Target, the Levilactobacillus UPF0291 protein FD13_GL001499: MDLMAETTMDTLLVRINELAHKAKGTGLTDDETAERADLRQQYLKLFRASFKSQIETMAVFDKDGNEVTPKKVQKLQRAKGLRDN

Starting design, a 92-residue minibinder: SEYIVYIKVKNGKLYVYDDKEKILKEEEEEYSERGRKFLKKYIEELKIVTKMSEDEALKFLAKLIRNYLAETLGEYKDEDKPIYLVLRVKEN

Predicted starting complex, target first:
């Protein structure tokens, strides 16, 4: 059985922010410094995935105003109710 | 409430407008008021989490958009080629 620790971006951000505030105040221990680095890496992985999902809700156009949204993305948008055709 | 933002990615930079006409006129204005609002959460989170400046955060977001479209369309690898996006943003 694999342990899948799905840490939400909100949970990661709360802890990262706590460590950031402590760093500005009393400073971080070596363990806390390592923890922050690890949490930052985890957060960025989720951020990239979340932002990609946001991009997939967008219509894409060229400089002439023609829609060039990828057909794969259009299919996702229809499935989410974001597109009428 | 809900608002619309228009996004342009060109030369490794991200521009966000709230006016459709500005995105088509190739203006160098980087932000409108709604563009600042839309980007604020992403930029502030990246700055808290990483050592990125605001400029570095904007470049990071632009790269994510271009990389995704390059993989999907196969022709957006050239950073000089503009990408235009329209997003409907919900405000809670």

The site has a helical face, where target Y43, L44, F47, F51 and I55 meet the binder's second and third helices, and a strand, target A59 to F61, that pairs with the binder's third strand. Nothing here is measured; all structures and effects are predicted. Each mutant carries several swaps in the binder and is compared with the working design, the best so far, which changes only when a mutant improves on it.

Does L64M+L85F strengthen or weaken the complex with the target?

Result: It weakens the predicted complex. Binder M64, in the third helix, still meets target F47, R48 and F51, and F85, in the third strand, still meets target M58 and V60. Both swaps keep their hydrophobic character and their partners, so apart from binder I48 leaving target N17, the contacts explain little.

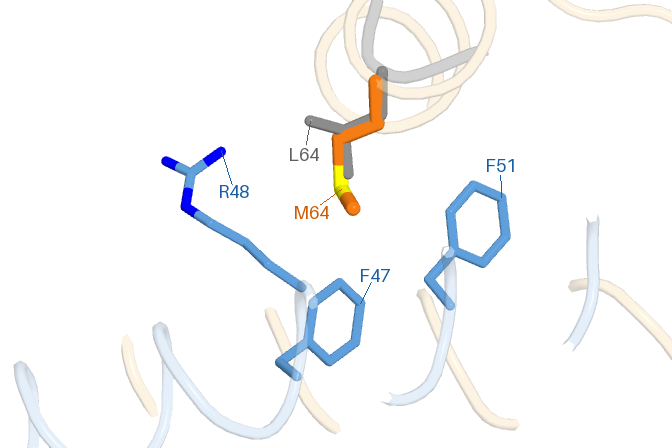
L64M beside target F47, R48 and F51, with the old side chain gray, the new one orange and target residues blue. In every panel, a dashed line is a polar contact in that particular model; the text goes by what most predictions agree on, which may be fewer bonds.

Does L46P+L85F leave binding intact?

Result: No, predicted binding is severely impaired, and the binder cannot be placed reliably. Its L46 had rested on target F47. Proline lacks the backbone NH that a helix needs and may distort the second helix, although L85F could contribute.

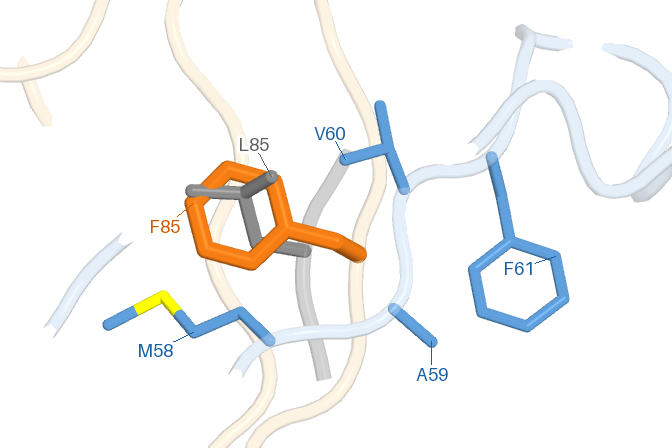
L85F, overlaid on the earlier design's pose, near target M58, A59, V60 and F61.

How does L61F+Y68S+L85P alter the interaction between binder and target?

Result: The modelled interaction is greatly diminished. Binder Y68, in the third helix, lay against target K52 and I55 and hydrogen-bonded to E56; the short serine reaches only I55. Binder P85 loses target V60 and may bend the pairing strand, while F61 retains target F47 and F51.

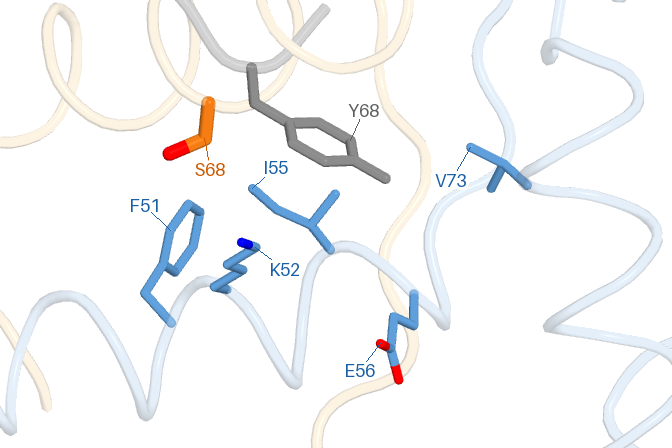
Y68S with target K52, I55 and E56.

Does L24D+V49E+V86K strengthen or weaken the complex?

Result: It strengthens the predicted complex and becomes the working design. In the second helix, E49 gives up target I16 and R40, keeps Y43 and gains L13. Binder K86 preserves the backbone hydrogen bond to target A59 and the contact with target F61, while D24, in the first helix, drops a glancing contact with target K63. These contacts do not clearly explain the gain.

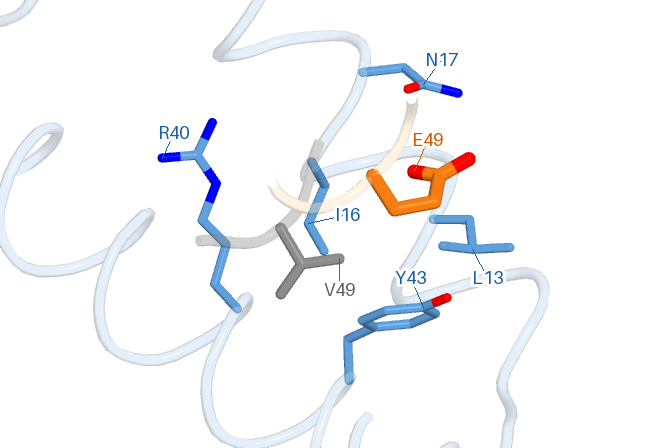
V49E among target L13, I16, R40 and Y43.

Does F60Y+T72D+Y76F leave binding intact?

Result: Yes, predicted binding is essentially untouched, and the swaps are not kept. In the third helix, Y60 adds contact with target L44 and a hydrogen bond to R48, and D72 trades target P70 for a salt bridge with target K72. The binder's loop residue F76 settles against target V68. The new polar bonds may only repay the cost of displacing water.

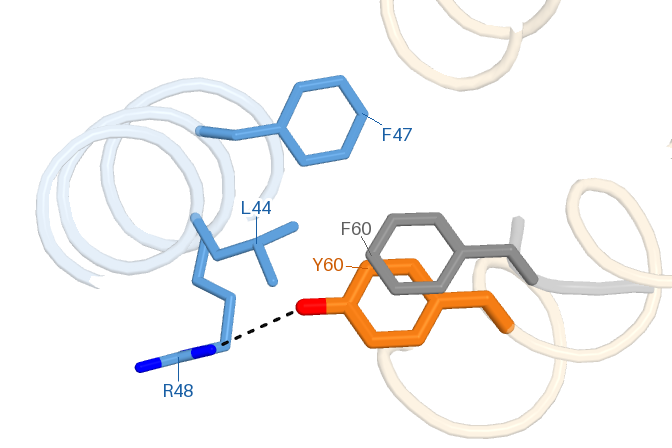
F60Y beside target L44, F47 and R48.

How does L46I+Y84M+L87Y alter the interaction?

Result: The computed interaction is greatly diminished. In the third strand, M84 keeps the backbone bond to target F61 but loses the tyrosine's packing against target F61, D62 and K63, a plausible cost of removing the ring. Binder I46 still touches target F47, and Y87 gains a hydrogen bond to target Q54 as binder Y42 loses its own.

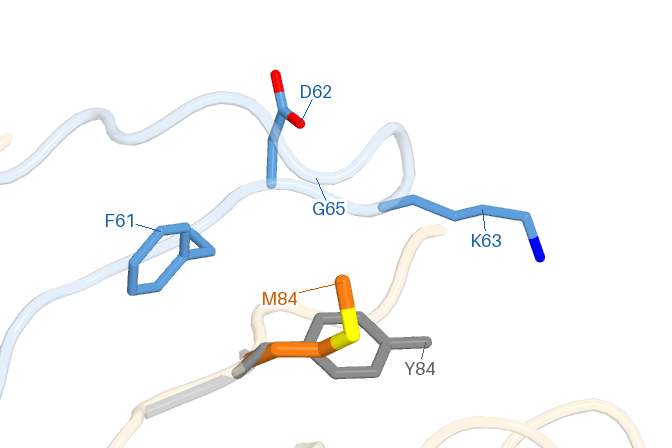
Y84M with target F61, D62 and K63.

Does E49V+T50F strengthen or weaken the complex?

Result: It strengthens the modelled complex, and both swaps are carried forward. The restored V49 regains its backbone hydrogen bond to target R40. Next to it, F50 keeps threonine's partners, target Y43 and L44, and also reaches R40. A large nonpolar ring probably covers this patch better, but the two effects cannot be separated.

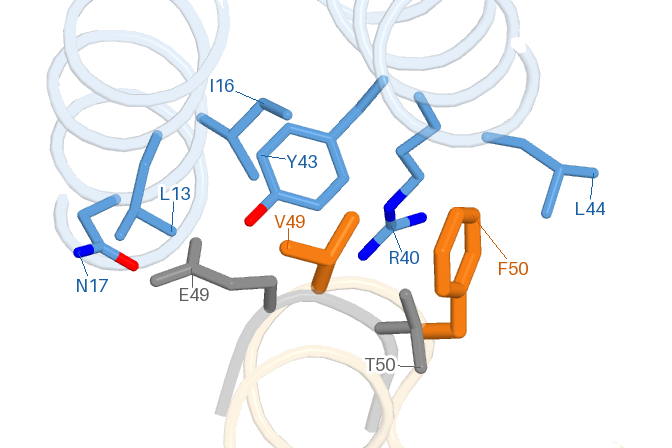
E49V+T50F near target L13, R40, Y43 and L44.

Does L46R+F60Y+L85W leave binding intact?

Result: No, predicted binding suffers badly, and no dependable arrangement of the complex emerges. Arginine brings a charge where binder L46 met target F47, and tryptophan adds bulk where binder L85 met target M58. These are likelier causes than F60Y, which appeared earlier in a neutral mutant.

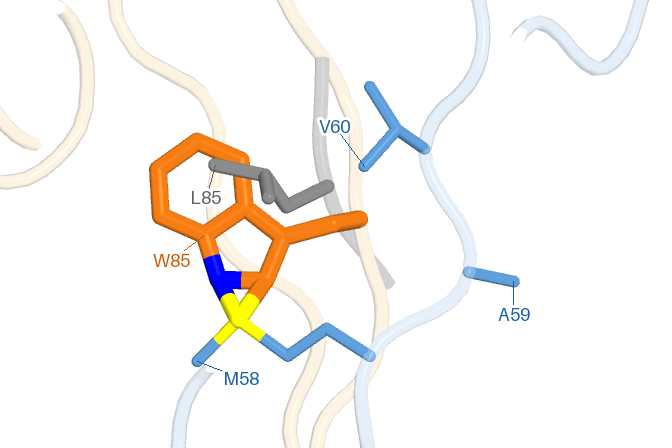
L85W with target M58, A59 and V60.

How does E45K+Y76M+Y84H alter the interaction?

Result: The predicted interaction is diminished. In the second helix, K45 forms a salt bridge with target E6. However, binder H84 keeps its backbone bond while packing against only K63 of its three target partners, and M76 has no lasting contact. The reduced cover of the target's strand may outweigh the new charge pair.

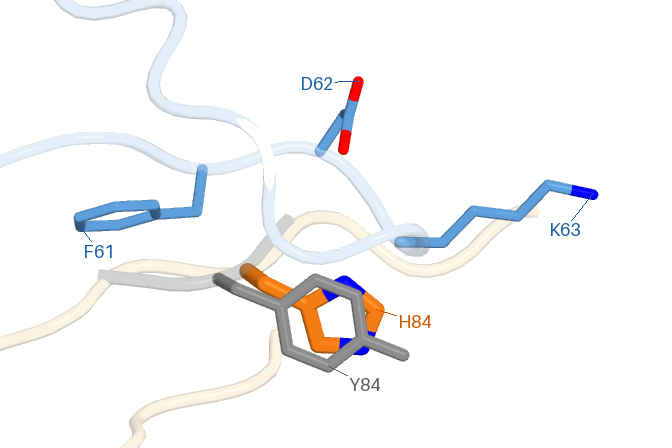
Y84H beside target F61, D62 and K63.

Does F50Y+I65T strengthen or weaken the complex?

Result: It greatly weakens the computed complex. Binder Y50 hydrogen-bonds to the backbone of target R40 but leaves Y43 and L44. In the third helix, T65 loses target F51, and nearby binder residues lose target V60, P70 and V73. Each swap brings a hydroxyl to a hydrophobic contact, which probably suits neither spot.

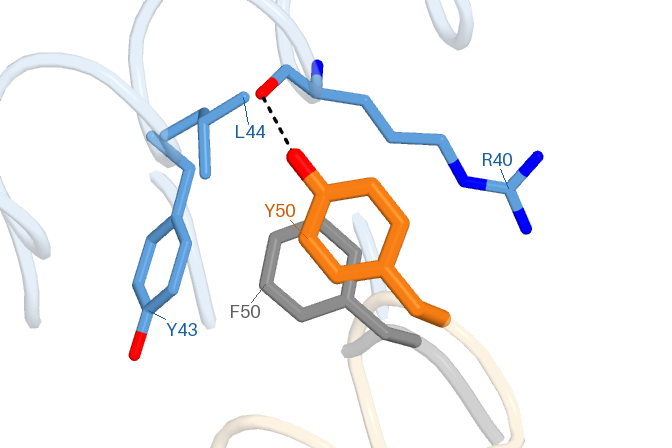
F50Y with target R40, Y43 and L44.

Does F38A+E45R+T72L leave binding intact?

Result: Yes, and predicted binding improves, making this the working design. Binder R45 forms a salt bridge with target E6 and adds M9 while retaining Y43 and F47; arginine's long chain and positive tip seem to suit this mixed surface. Binder L72 stays on target P70, and A38, in the second helix, gives up target Q54 and M58. No swap can be credited alone.

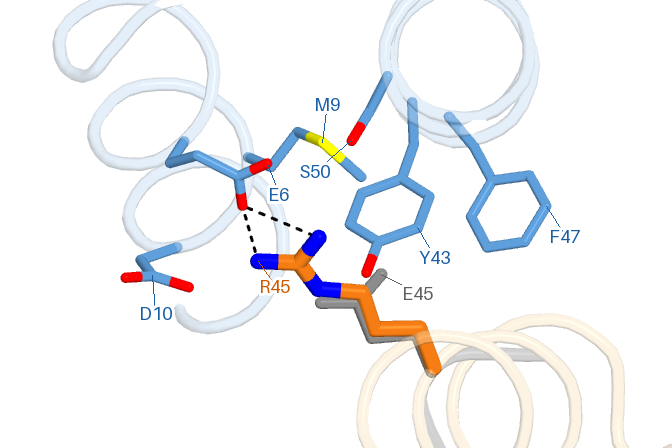
E45R among target E6, M9, Y43 and F47.

How does L61F+Y84P+K86H alter the interaction?

Result: The modelled interaction is sharply diminished, leaving the binder's position uncertain. Binder Y84 and K86 had made the backbone bonds to target F61 and A59. Proline removes both a ring and a backbone NH, so it may break the strand pairing. L61F, also present in an earlier poor mutant, may share the blame.

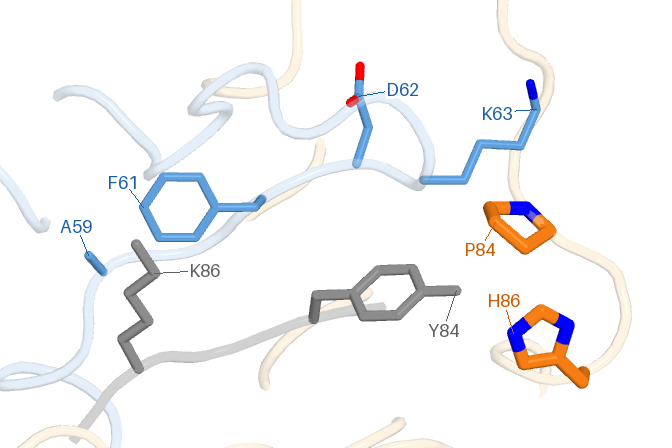
Y84P+K86H, overlaid on the earlier design's pose, near target A59, F61, D62 and K63.

Does V9G+L61I+L73F strengthen or weaken the complex?

Result: It greatly weakens the predicted complex. In the third helix, I61 keeps target F51 but loses F47, and F73 moves from target P70 to V60, suggesting that shape matters as well as hydrophobicity. Binder position 9 has no stable target contact before or after, though glycine could loosen the first strand.

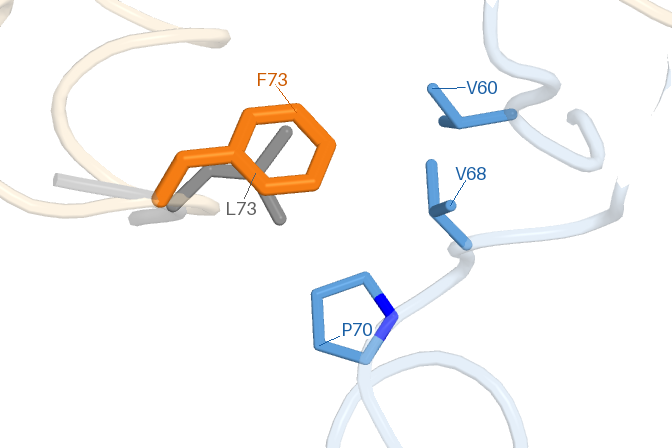
L73F beside target V60, V68 and P70.

Does L39W+V49I+K86T leave binding intact?

Result: No, computed binding is heavily impaired. In the second helix, W39 now presses on target F51 and M58, and I49 adds target L13 and I16; binder T86 keeps the strand contacts. Meanwhile binder F50 loses target Y43 and binder L69 loses target I55, so the added bulk may disturb the existing fit.

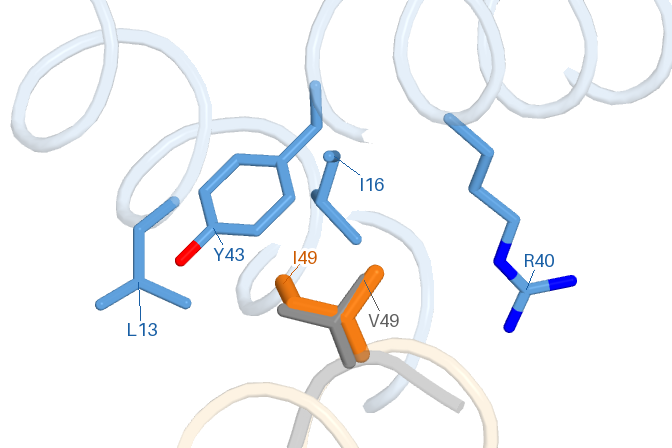
V49I with target L13, I16, R40 and Y43.

How does K41N+V49D alter the interaction?

Result: The predicted interaction is diminished. In the second helix, N41 loses lysine's salt bridge with target E6. Binder D49 exchanges the backbone bond to target R40 for a hydrogen bond to Y43 and contact with L13. Since glutamate at 49 appeared in an improved mutant, the lost salt bridge may matter more than the added acid.

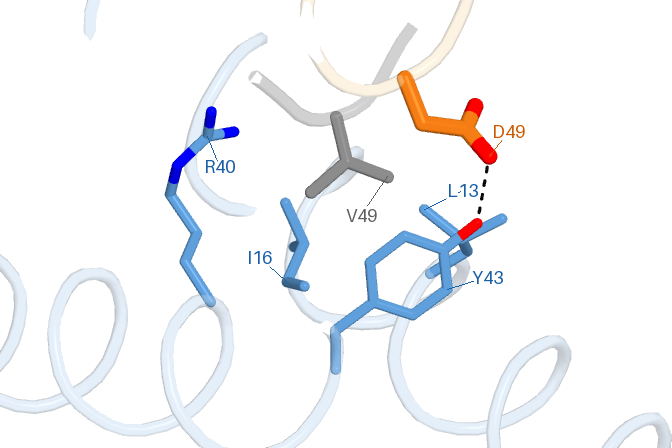
V49D among target L13, I16, R40 and Y43.

Does I7F+L46R+F50Y strengthen or weaken the complex?

Result: It greatly weakens the modelled complex. Binder Y50 only grazes target R40 and L44, where phenylalanine sat against Y43 and L44. Binder R46 still meets target F47, probably at the price of burying a charge. In the first strand, F7 retains target M58.

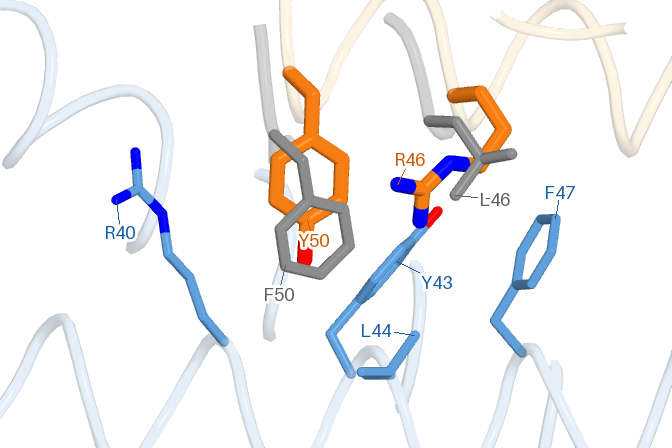
F50Y+L46R near target R40, Y43, L44 and F47.

Does F50K+L64V+L72F leave binding intact?

Result: No, it impairs predicted binding. Binder K50 holds target L44 but loses Y43, again suggesting that this patch prefers a nonpolar ring. The binder's smaller V64 keeps target F51, and its F72 adds target K72 to P70, but neither swap's share is known.

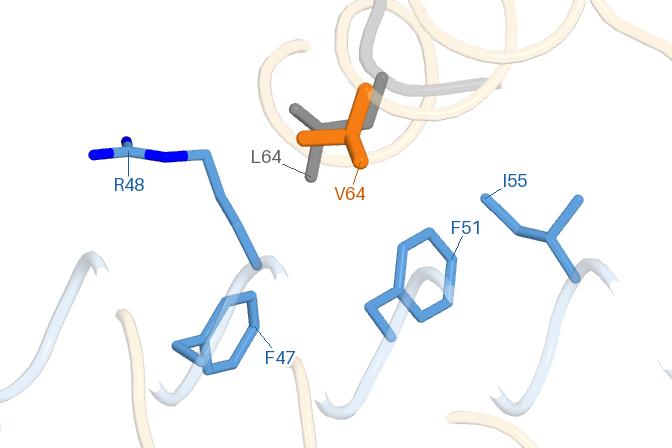
L64V with target F47, R48, F51 and I55.

How does R45L+Y68N+L87M alter the interaction?

Result: The computed interaction is diminished. Binder L45 keeps only target Y43, losing M9, F47 and the salt bridge with E6, and binder N68 no longer reaches target E56. Shortening both side chains probably costs more than M87 gains by touching target Q54.

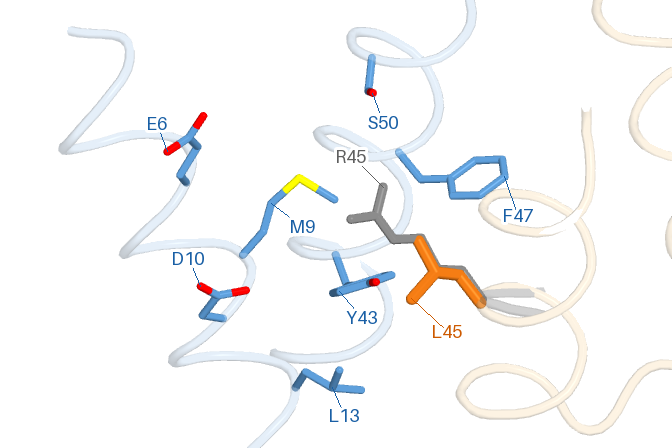
R45L beside target E6, M9, Y43 and F47.

The best design overall carries L24D+F38A+E45R+T50F+T72L+V86K. It is predicted to bind far better than the start, with a confidently modelled interface.

Final design: SEYIVYIKVKNGKLYVYDDKEKIDKEEEEEYSERGRKALKKYIERLKIVFKMSEDEALKFLAKLIRNYLAELLGEYKDEDKPIYLKLRVKEN

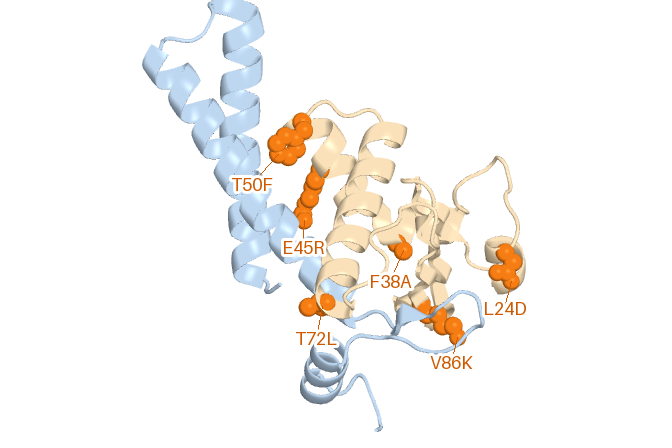
The whole final complex, with the target pale blue, the binder pale orange and side chains that differ from the start as orange spheres.

The predictions favor a binder that covers target F47, F51 and I55 with closely fitting hydrophobic side chains: leucines at 46, 61 and 64, isoleucine at 65, and tyrosines at 42 and 68 that also hydrogen-bond to target Q54 and E56. Around this core, they favor phenylalanine at 50 against target Y43 and L44, valine at 49, positive K41 and R45 facing target E6, and leucines at 72 and 73 on target P70. The binder's third strand should pair with target F61 and A59 through positions 84 and 86, with tyrosine at 84 and leucines at 85 and 87 against target M58.

Because the swaps come in groups, what to avoid is an inference. The predictions disfavor proline in the contacting helix or strand, charge at 46, polar groups at 50 and 65, smaller side chains at 68 and 84, and aromatic bulk at 61 and 85.